# A minibinder for a DUF1917 domain-containing protein from Pseudogymnoascus

Target sequence: MTKFALEQNIAQLSAAIVTRQMCFERDIAVAAIHHMAITKEMTNGKWMLFPPLDRVNHIWSVVAHAVATGHLGLGAKVSPKLGHLETGRKLICIYTYDFSNVEDVIRVLHTLRDLGLVRRNETPIYYKCDAYTYLEIFSGNRWDIRPSLYSSQDGEDELKYSRGF

Starting binder: MPDFARIFNVLSEFDAKVRRGEATEDDAKDVAEAIAEELGLSFDPDDVEFFQFSDGLLAVAFSYTDDDGDELSAFVAIRNGKLLPALS

Predicted complex (target, then binder):
């Protein structure tokens, strides 16, 4: 699928959400977005780390190595841009291939915990699918859709009970 | 003409650091600056993204504004010791 064709399909779905009388039914809209994303093979998603500035160099060196040696997922990204302005933290994204493959999403989370990058008694990290980014589904979005799919605080049991979407 | 041998060397040294678990974000920023200098790019340092992929691809993405005021993106990448010539 080309990026242009994917963008056209996302725009059509977004317009349908906005113009329908039943757009307020968020669960139905979310299911439709996920179905379209799977059908169009736009299934990548990411765990998001927000390291403080004095930890970014260490955390990136660990993440990049783990990706390069096959211990995480699809890839990882870092930028000098602050990812969370209120706390002054950067963003490191840890990509996975398919947000509906919950077992693989959980596996990557476990690896991040084994590497010491995610701790159960600290602020949770969140997982977002790339389809939401293309639809501009961020916090406070006009569709009132929750911007993250999973949380590390949801626990392994809650993630395992998610359907294989 | 850009010095693609220098771009290759800068990326290859960074890739070696990744393989050793020693590549930091500060190192990545230095790599981006060296590449932008060789390519003659005027860019906002905050608009650089570094990508590491599991298949060994390492990529640097720049956002910049050309002489006409249009915002453009450039990608420079290395995979398996080879600079990739056709990224968009």
């Amino acid at each position: 699928m080309t990026k242009f064709a994917l963008e056209q399909n996302i725009a059509q779905l977004s317009a349908a959400i906005v113009t329908r009388q039943m757009c307020f039914e968020r669960d139905i809209a979310v299911a439709a977005i996920h179905h379209m994303a799977i059908t169009k093979e736009m299934t990548n998603g990411k765990w998001m780390l927000f390291p403080p500035l004095d930890r970014v160099n260490h955390i990136w060196s660990v993440v990049a190595h783990a990706v390069a040696t096959g211990h995480l997922g699809l890839g990882a990204k870092v930028s000098p841009k602050l990812g969370h302005l209120e706390t002054g933290r950067k963003l490191i994204c840890i990509y996975t291939y398919d947000f509906s493959n919950v077992e693989d999403v959980i596996r990557v989370l476990h690896t991040l915990r084994d590497l010491g990058l995610v701790r159960r008694n600290e602020t949770p990290i969140y997982y977002k699918c790339d389809a939401y980014t293309y639809l501009e589904i961020f916090s406070g979005n006009r569709w009132d859709i929750r911007p993250s799919l999973y949380s590390s605080q949801d626990g392994e049991d809650e993630l395992k009970y998610s359907r294989g979407f | 003409m850009p010095d693609f041998a220098r771009i290759f060397n800068v990326l290859s040294e960074f890739d070696a650091k990744v393989r050793r678990g020693e590549a930091t974000e500060d190192d990545a920023k230095d790599v981006a600056e060296a590449i932008a200098e060789e390519l003659g790019l005027s860019f906002d340092p905050d608009d650089v993204e570094f990508f590491q992929f599991s298949d060994g691809l390492l990529a640097v993405a720049f956002s910049y504004t050309d002489d006409d005021g249009d915002e453009l993106s450039a990608f420079v990448a290395i995979r398996n010791g080879k600079l990739l010539p056709a990224l968009s």

Every structure here is computed, and every change in binding reflects a model's prediction for that design rather than a measurement.

## The first strand and the loop after it

We begin with S54A, which likely favors complex formation. The binder's S54, in the loop after its first strand, hydrogen bonds to the target's Y97 and to the backbone of target L74. Alanine gives up the hydroxyl and keeps only the backbone-to-backbone bond with L74. The contacts don't explain the gain, though perhaps those polar bonds fail to repay the cost of stripping water from the hydroxyl. We keep S54A, and this design becomes the parent, the one we mutate and compare against.

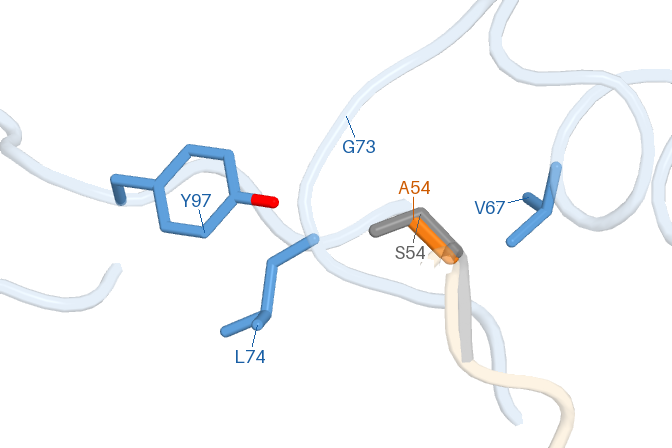
S54A near target V67, G73, L74 and Y97, with the old side chain gray, the new one orange and target residues blue. The close-ups each come from a single predicted structure, whose polar contacts are dashed; the description keeps to bonds found in a majority of the models.

F51A+L83F is worth a look, because it severely impairs predicted binding. In the parent, the binder's F51 lies on the first strand against target K77, while its loop residue L83 makes no lasting target contact. After the change, the model cannot place the binder reliably. Losing a ring that shelters the lysine's aliphatic stem is a plausible cause, but L83F could also disturb the binder's fold.

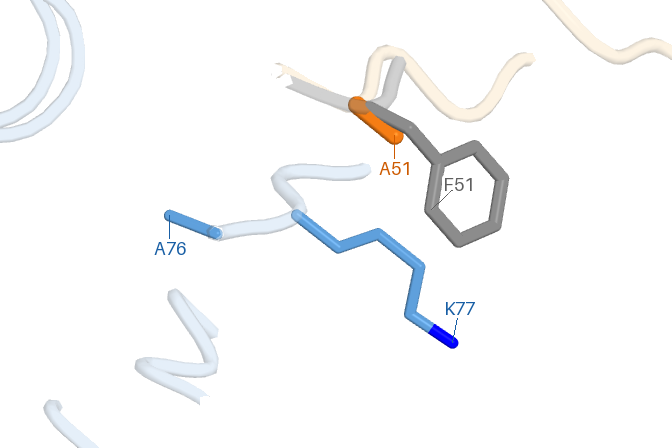
F51A beside target A76 and K77.

## The second helix and its surroundings

My guess from the model is that E25Q+K29E weakens binding a great deal. Both mutations sit in the binder's second helix. E25 rests against target V56, V78 and K90, forming a salt bridge with the lysine. Glutamine leaves V56 and K90 and hydrogen bonds to the backbone of target P80. E29 removes a positive charge near K90 and reaches target K81, which sounds helpful, but the binder's V48 and F50 lose contacts along target V78 to P80. I suspect the pair unsettles the neighboring strand.

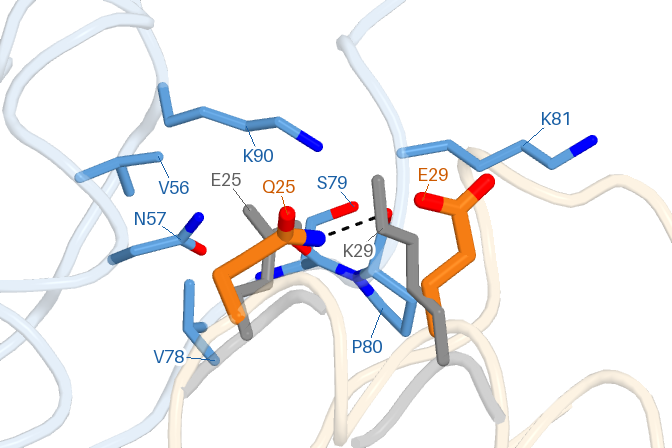
E25Q+K29E with target V56, N57, V78, S79, P80, K81 and K90.

With F50V+S88Q in place, the binder is predicted to bind much worse. Its F50, on the first strand, covers target V78 and P80. Valine keeps the backbone bond to V78 and touches target W60, but falls short of P80, and the binder's V48 loses its hydrogen bond to target S79. Position 88, the binder's last residue, has no regular contact either way, so I lean toward the missing ring as the cause.

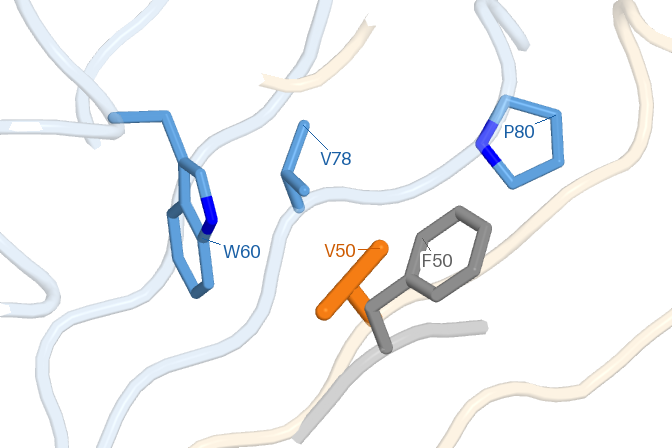
F50V with target W60, V78 and P80.

Swapping in A23V should, by the prediction, leave us a far weaker binder. A23 sits in the loop before the binder's second helix, sharing a backbone hydrogen bond with target S61. Valine loses that bond and merely grazes target N57, W60, S61 and A64. Binder D26, K29 and V48 lose contacts too. This is a single mutation, and I infer that a branched side chain fits poorly so close to the target's helix.

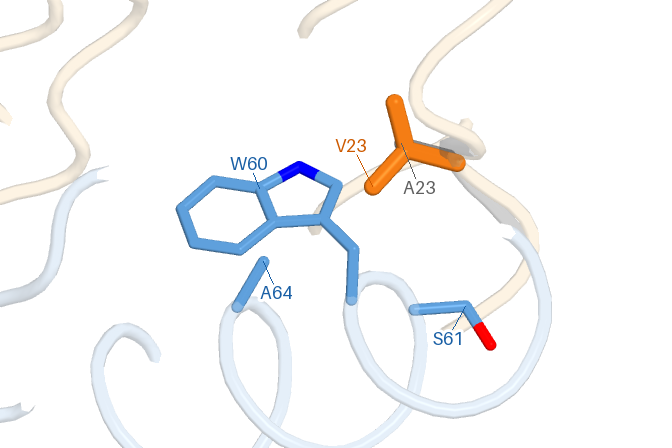
A23V beside target W60, S61 and A64.

## Side chains along the strand and the helix

E49D+A54E likely disfavors complex formation strongly. On the binder's strand, E49 lies along target K77 and forms a salt bridge with it, while A54 bonds through its backbone to target L74. The new design yields no dependable complex. Aspartate may be too short for the lysine, or glutamate may be unwelcome beside the leucine; we can't separate the two here.

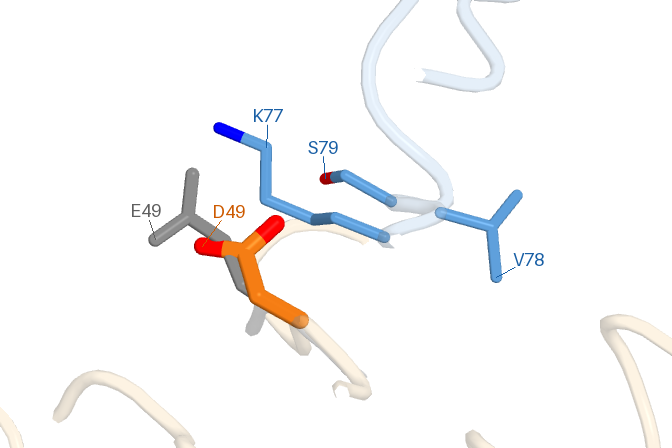
E49D, laid onto the parent's pose, with target K77, V78 and S79.

T24H+E49D deserves a look, because it sharply impairs predicted binding. This time we have a complex to inspect. Histidine in the binder's loop touches target N57, as threonine does. D49 still touches target K77, but loses the salt bridge and hydrogen bonds to target S79 instead. Binder E25, D26 and F50 also shed contacts. Both E49D designs fare badly, which suggests that glutamate's reach matters, although neither tests that mutation alone.

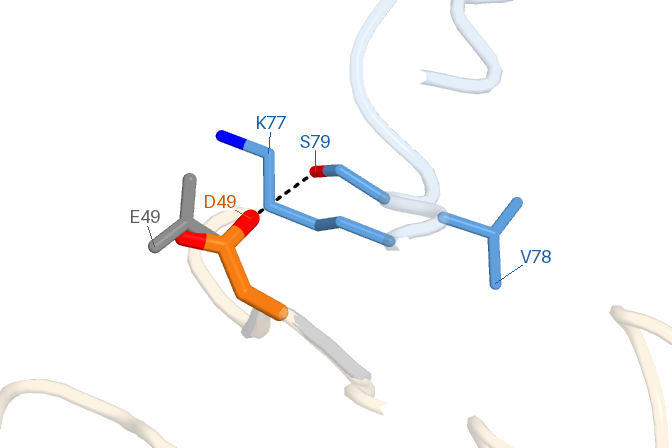
E49D with target K77, V78 and S79.

My expectation from the model is that Q52E weakens binding drastically. The binder's Q52 pairs its backbone with target A76 and extends its side chain among W60, A64, V67 and A68 on the target's helix. With glutamate, the model finds no convincing arrangement. The shape is almost unchanged, so the likely problem is charge: these nonpolar neighbors offer a carboxylate nothing to replace the water it loses.

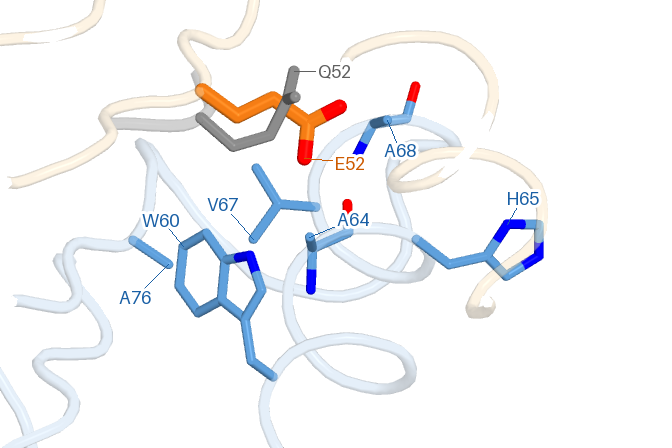
Q52E, laid onto the parent's pose, with target W60, A64, H65, V67, A68 and A76.

With E25W, the binder is expected to bind far less well. Tryptophan keeps the binder glutamate's contacts with target V56, V78 and K90 and adds P80, though the salt bridge goes. Around it, things shift: binder A23 loses its bond to target S61, binder K29 leaves P80, and binder G21 and E49 gain hydrogen bonds to target H65 and S79, respectively. My reading is that the large ring pushes its neighbors out of place, and the new contacts don't compensate.

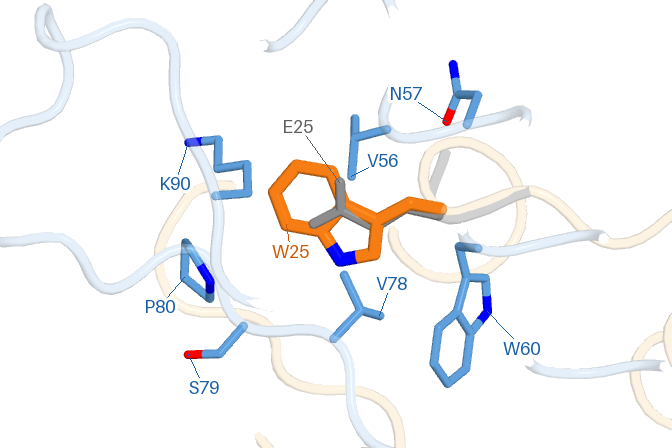
E25W with target V56, N57, W60, V78, S79, P80 and K90.

Introducing F51A+Q52Y is predicted to leave a much weaker binder. It removes the binder ring lying on target K77 and puts a large one where the binder's glutamine meets target W60, A64, V67 and A68. No trustworthy complex emerges. Tyrosine may overfill that space, but F51A has already appeared in a design that fares as badly, so we learn little about tyrosine itself.

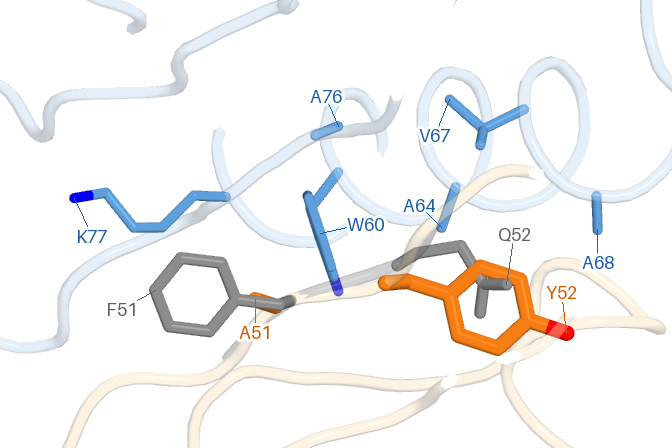
F51A+Q52Y with target W60, A64, V67, A68, A76 and K77.

## The strand's ends and the binder's tail

E22Q+V48Q likely disfavors complex formation. Binder position 22, in a loop, only brushes target S61 with either side chain. At the start of the binder's strand, V48 makes a backbone hydrogen bond to target S79, and glutamine loses it. Binder K29 and F50 also lose touch with target P80, and binder A23 with S61. Valine suits strands and may hold this end in position, though E22Q could contribute.

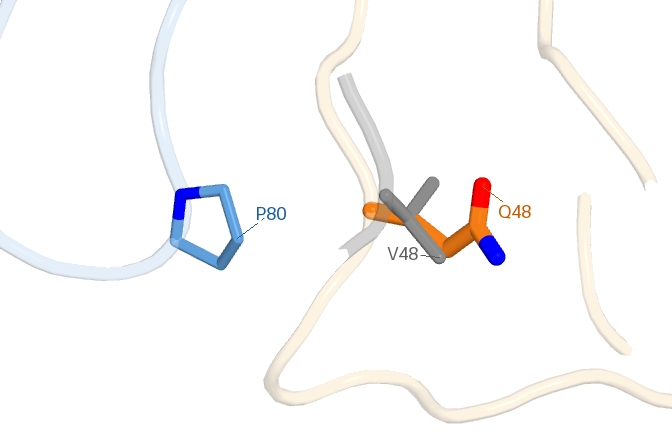
V48Q near target P80.

F53L+S88D merits a look, because it greatly impairs modelled binding. At the other end of the binder's strand, F53 rests on target L74, while the terminal S88 has no persistent partner. The model can no longer settle on a complex. Leucine is still hydrophobic but may not replace the ring's broad face; the added charge at the tail remains another possibility.

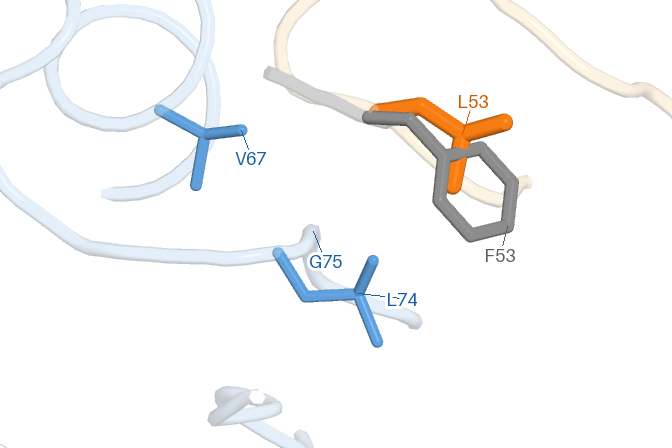
F53L with target V67, L74 and G75.

My guess from the model is that S88A leaves binding about unchanged. Neither serine nor alanine at the binder's end holds on to the target, so the hydroxyl appears dispensable. That makes positions 50 and 53 likelier culprits in the earlier pairs, although alanine can't speak for glutamine or aspartate. The parent stays as it is.

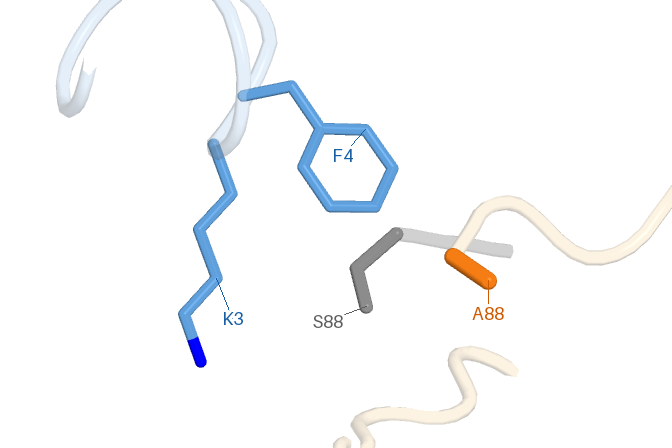
S88A with target K3 and F4.

## Across from the target's nonpolar surface

With E25L+Q52V in place, the binder is predicted to bind better. In its second helix, L25 gives up the salt bridge to target K90 and nestles against target V56, V78, S79 and P80, keeping the backbone bond to N57. On its strand, V52 loses target A64 but retains W60, V67, A68 and the pairing with A76. Binder D46 gains a backbone bond with target K81, while binder A23 loses its own with S61.

Both mutations put modest hydrophobic side chains against largely nonpolar surface, which may explain the gain, though neither earns the credit alone. Apparently the K90 salt bridge and the S61 bond can both be spared. This design becomes the parent.

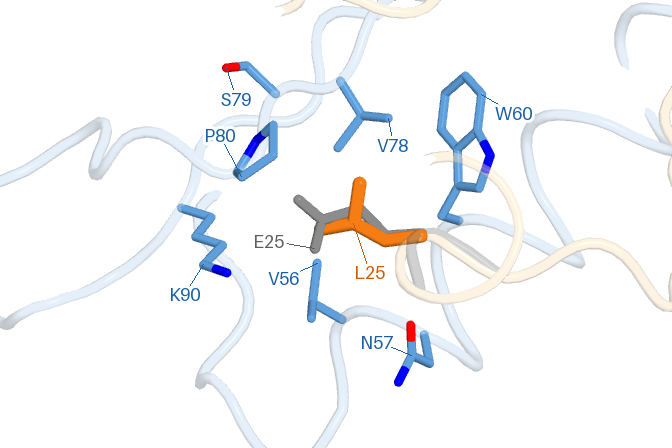
E25L with target V56, N57, W60, V78, S79, P80 and K90.

Swapping in L25F+D47L is expected to leave a weaker binder. The binder's F25 still meets target V56 and V78, but trades S79 and P80 for N57 and K90. In the loop before the binder's strand, D47 has a salt bridge with target K81, which leucine cannot make, and neighboring D46 loses its backbone bonds to target S79 and K81. The ring's bulk, echoing tryptophan, or the lost charge could be responsible.

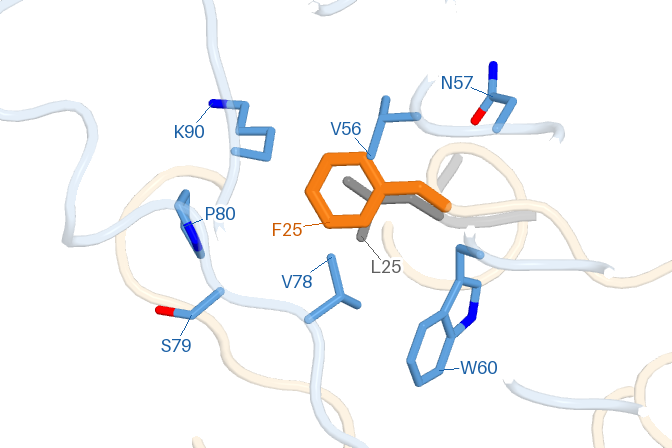
L25F with target V56, N57, W60, V78, S79, P80 and K90.

K29G+F53I likely disfavors complex formation heavily. Glycine removes the binder's positive charge near target K90, but it also gives up most of the contact with target P80 and tends to destabilize helices. At binder position 53, isoleucine only skims target V67, L74 and G75, where phenylalanine sits firmly on L74. Both aliphatic replacements for F53 come in poor designs, hinting that the ring matters, though each has a companion mutation.

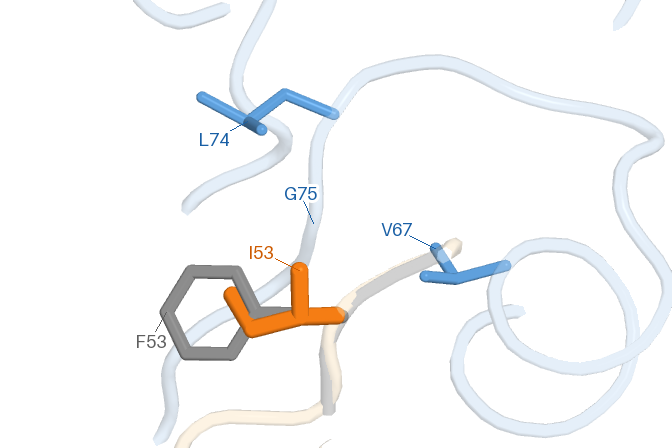
F53I with target V67, L74 and G75.

## What this target wants

The best design is E25L+Q52V+S54A, predicted to bind far better than the starting binder, with a confidently modelled interface.

Its sequence: MPDFARIFNVLSEFDAKVRRGEATLDDAKDVAEAIAEELGLSFDPDDVEFFVFADGLLAVAFSYTDDDGDELSAFVAIRNGKLLPALS

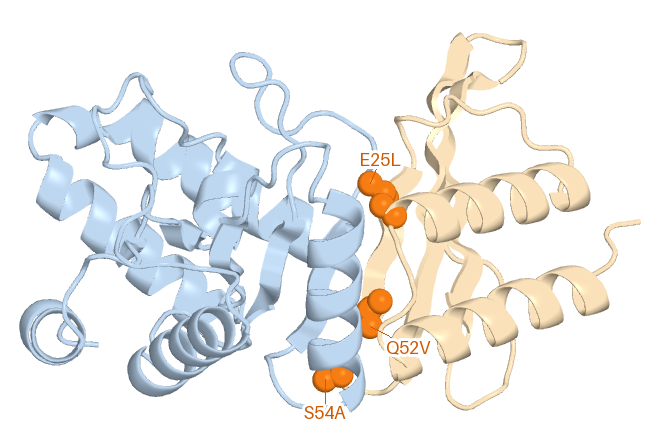
The whole final complex, with the target pale blue, the binder pale orange and the side chains that differ from the start as orange spheres.

The predictions favor a binder whose first strand and flanking loops run along target L74 to K81, held by backbone hydrogen bonds from binder positions 46, 48, 50, 52 and 54. Along that stretch, they favor keeping valine at 48, phenylalanine at 50, 51 and 53, and acids that reach the target's lysines: D47 for K81 and E49 for K77. Most of that evidence comes from paired mutations.

They also favor moderate hydrophobic side chains, leucine at 25 against target V56, V78 and P80 and valine at 52 against target W60, V67 and A68, with small residues at 23 and 54. Binder V18, R19, T24 and D26 meet the target's helix and K29 touches its P80, while position 88 tolerates alanine.

The clearest things to avoid, according to the predictions, are a negative charge at 52, tryptophan at 25 and valine at 23. With less certainty, they also argue against shortening E49 or removing the strand's aromatic rings.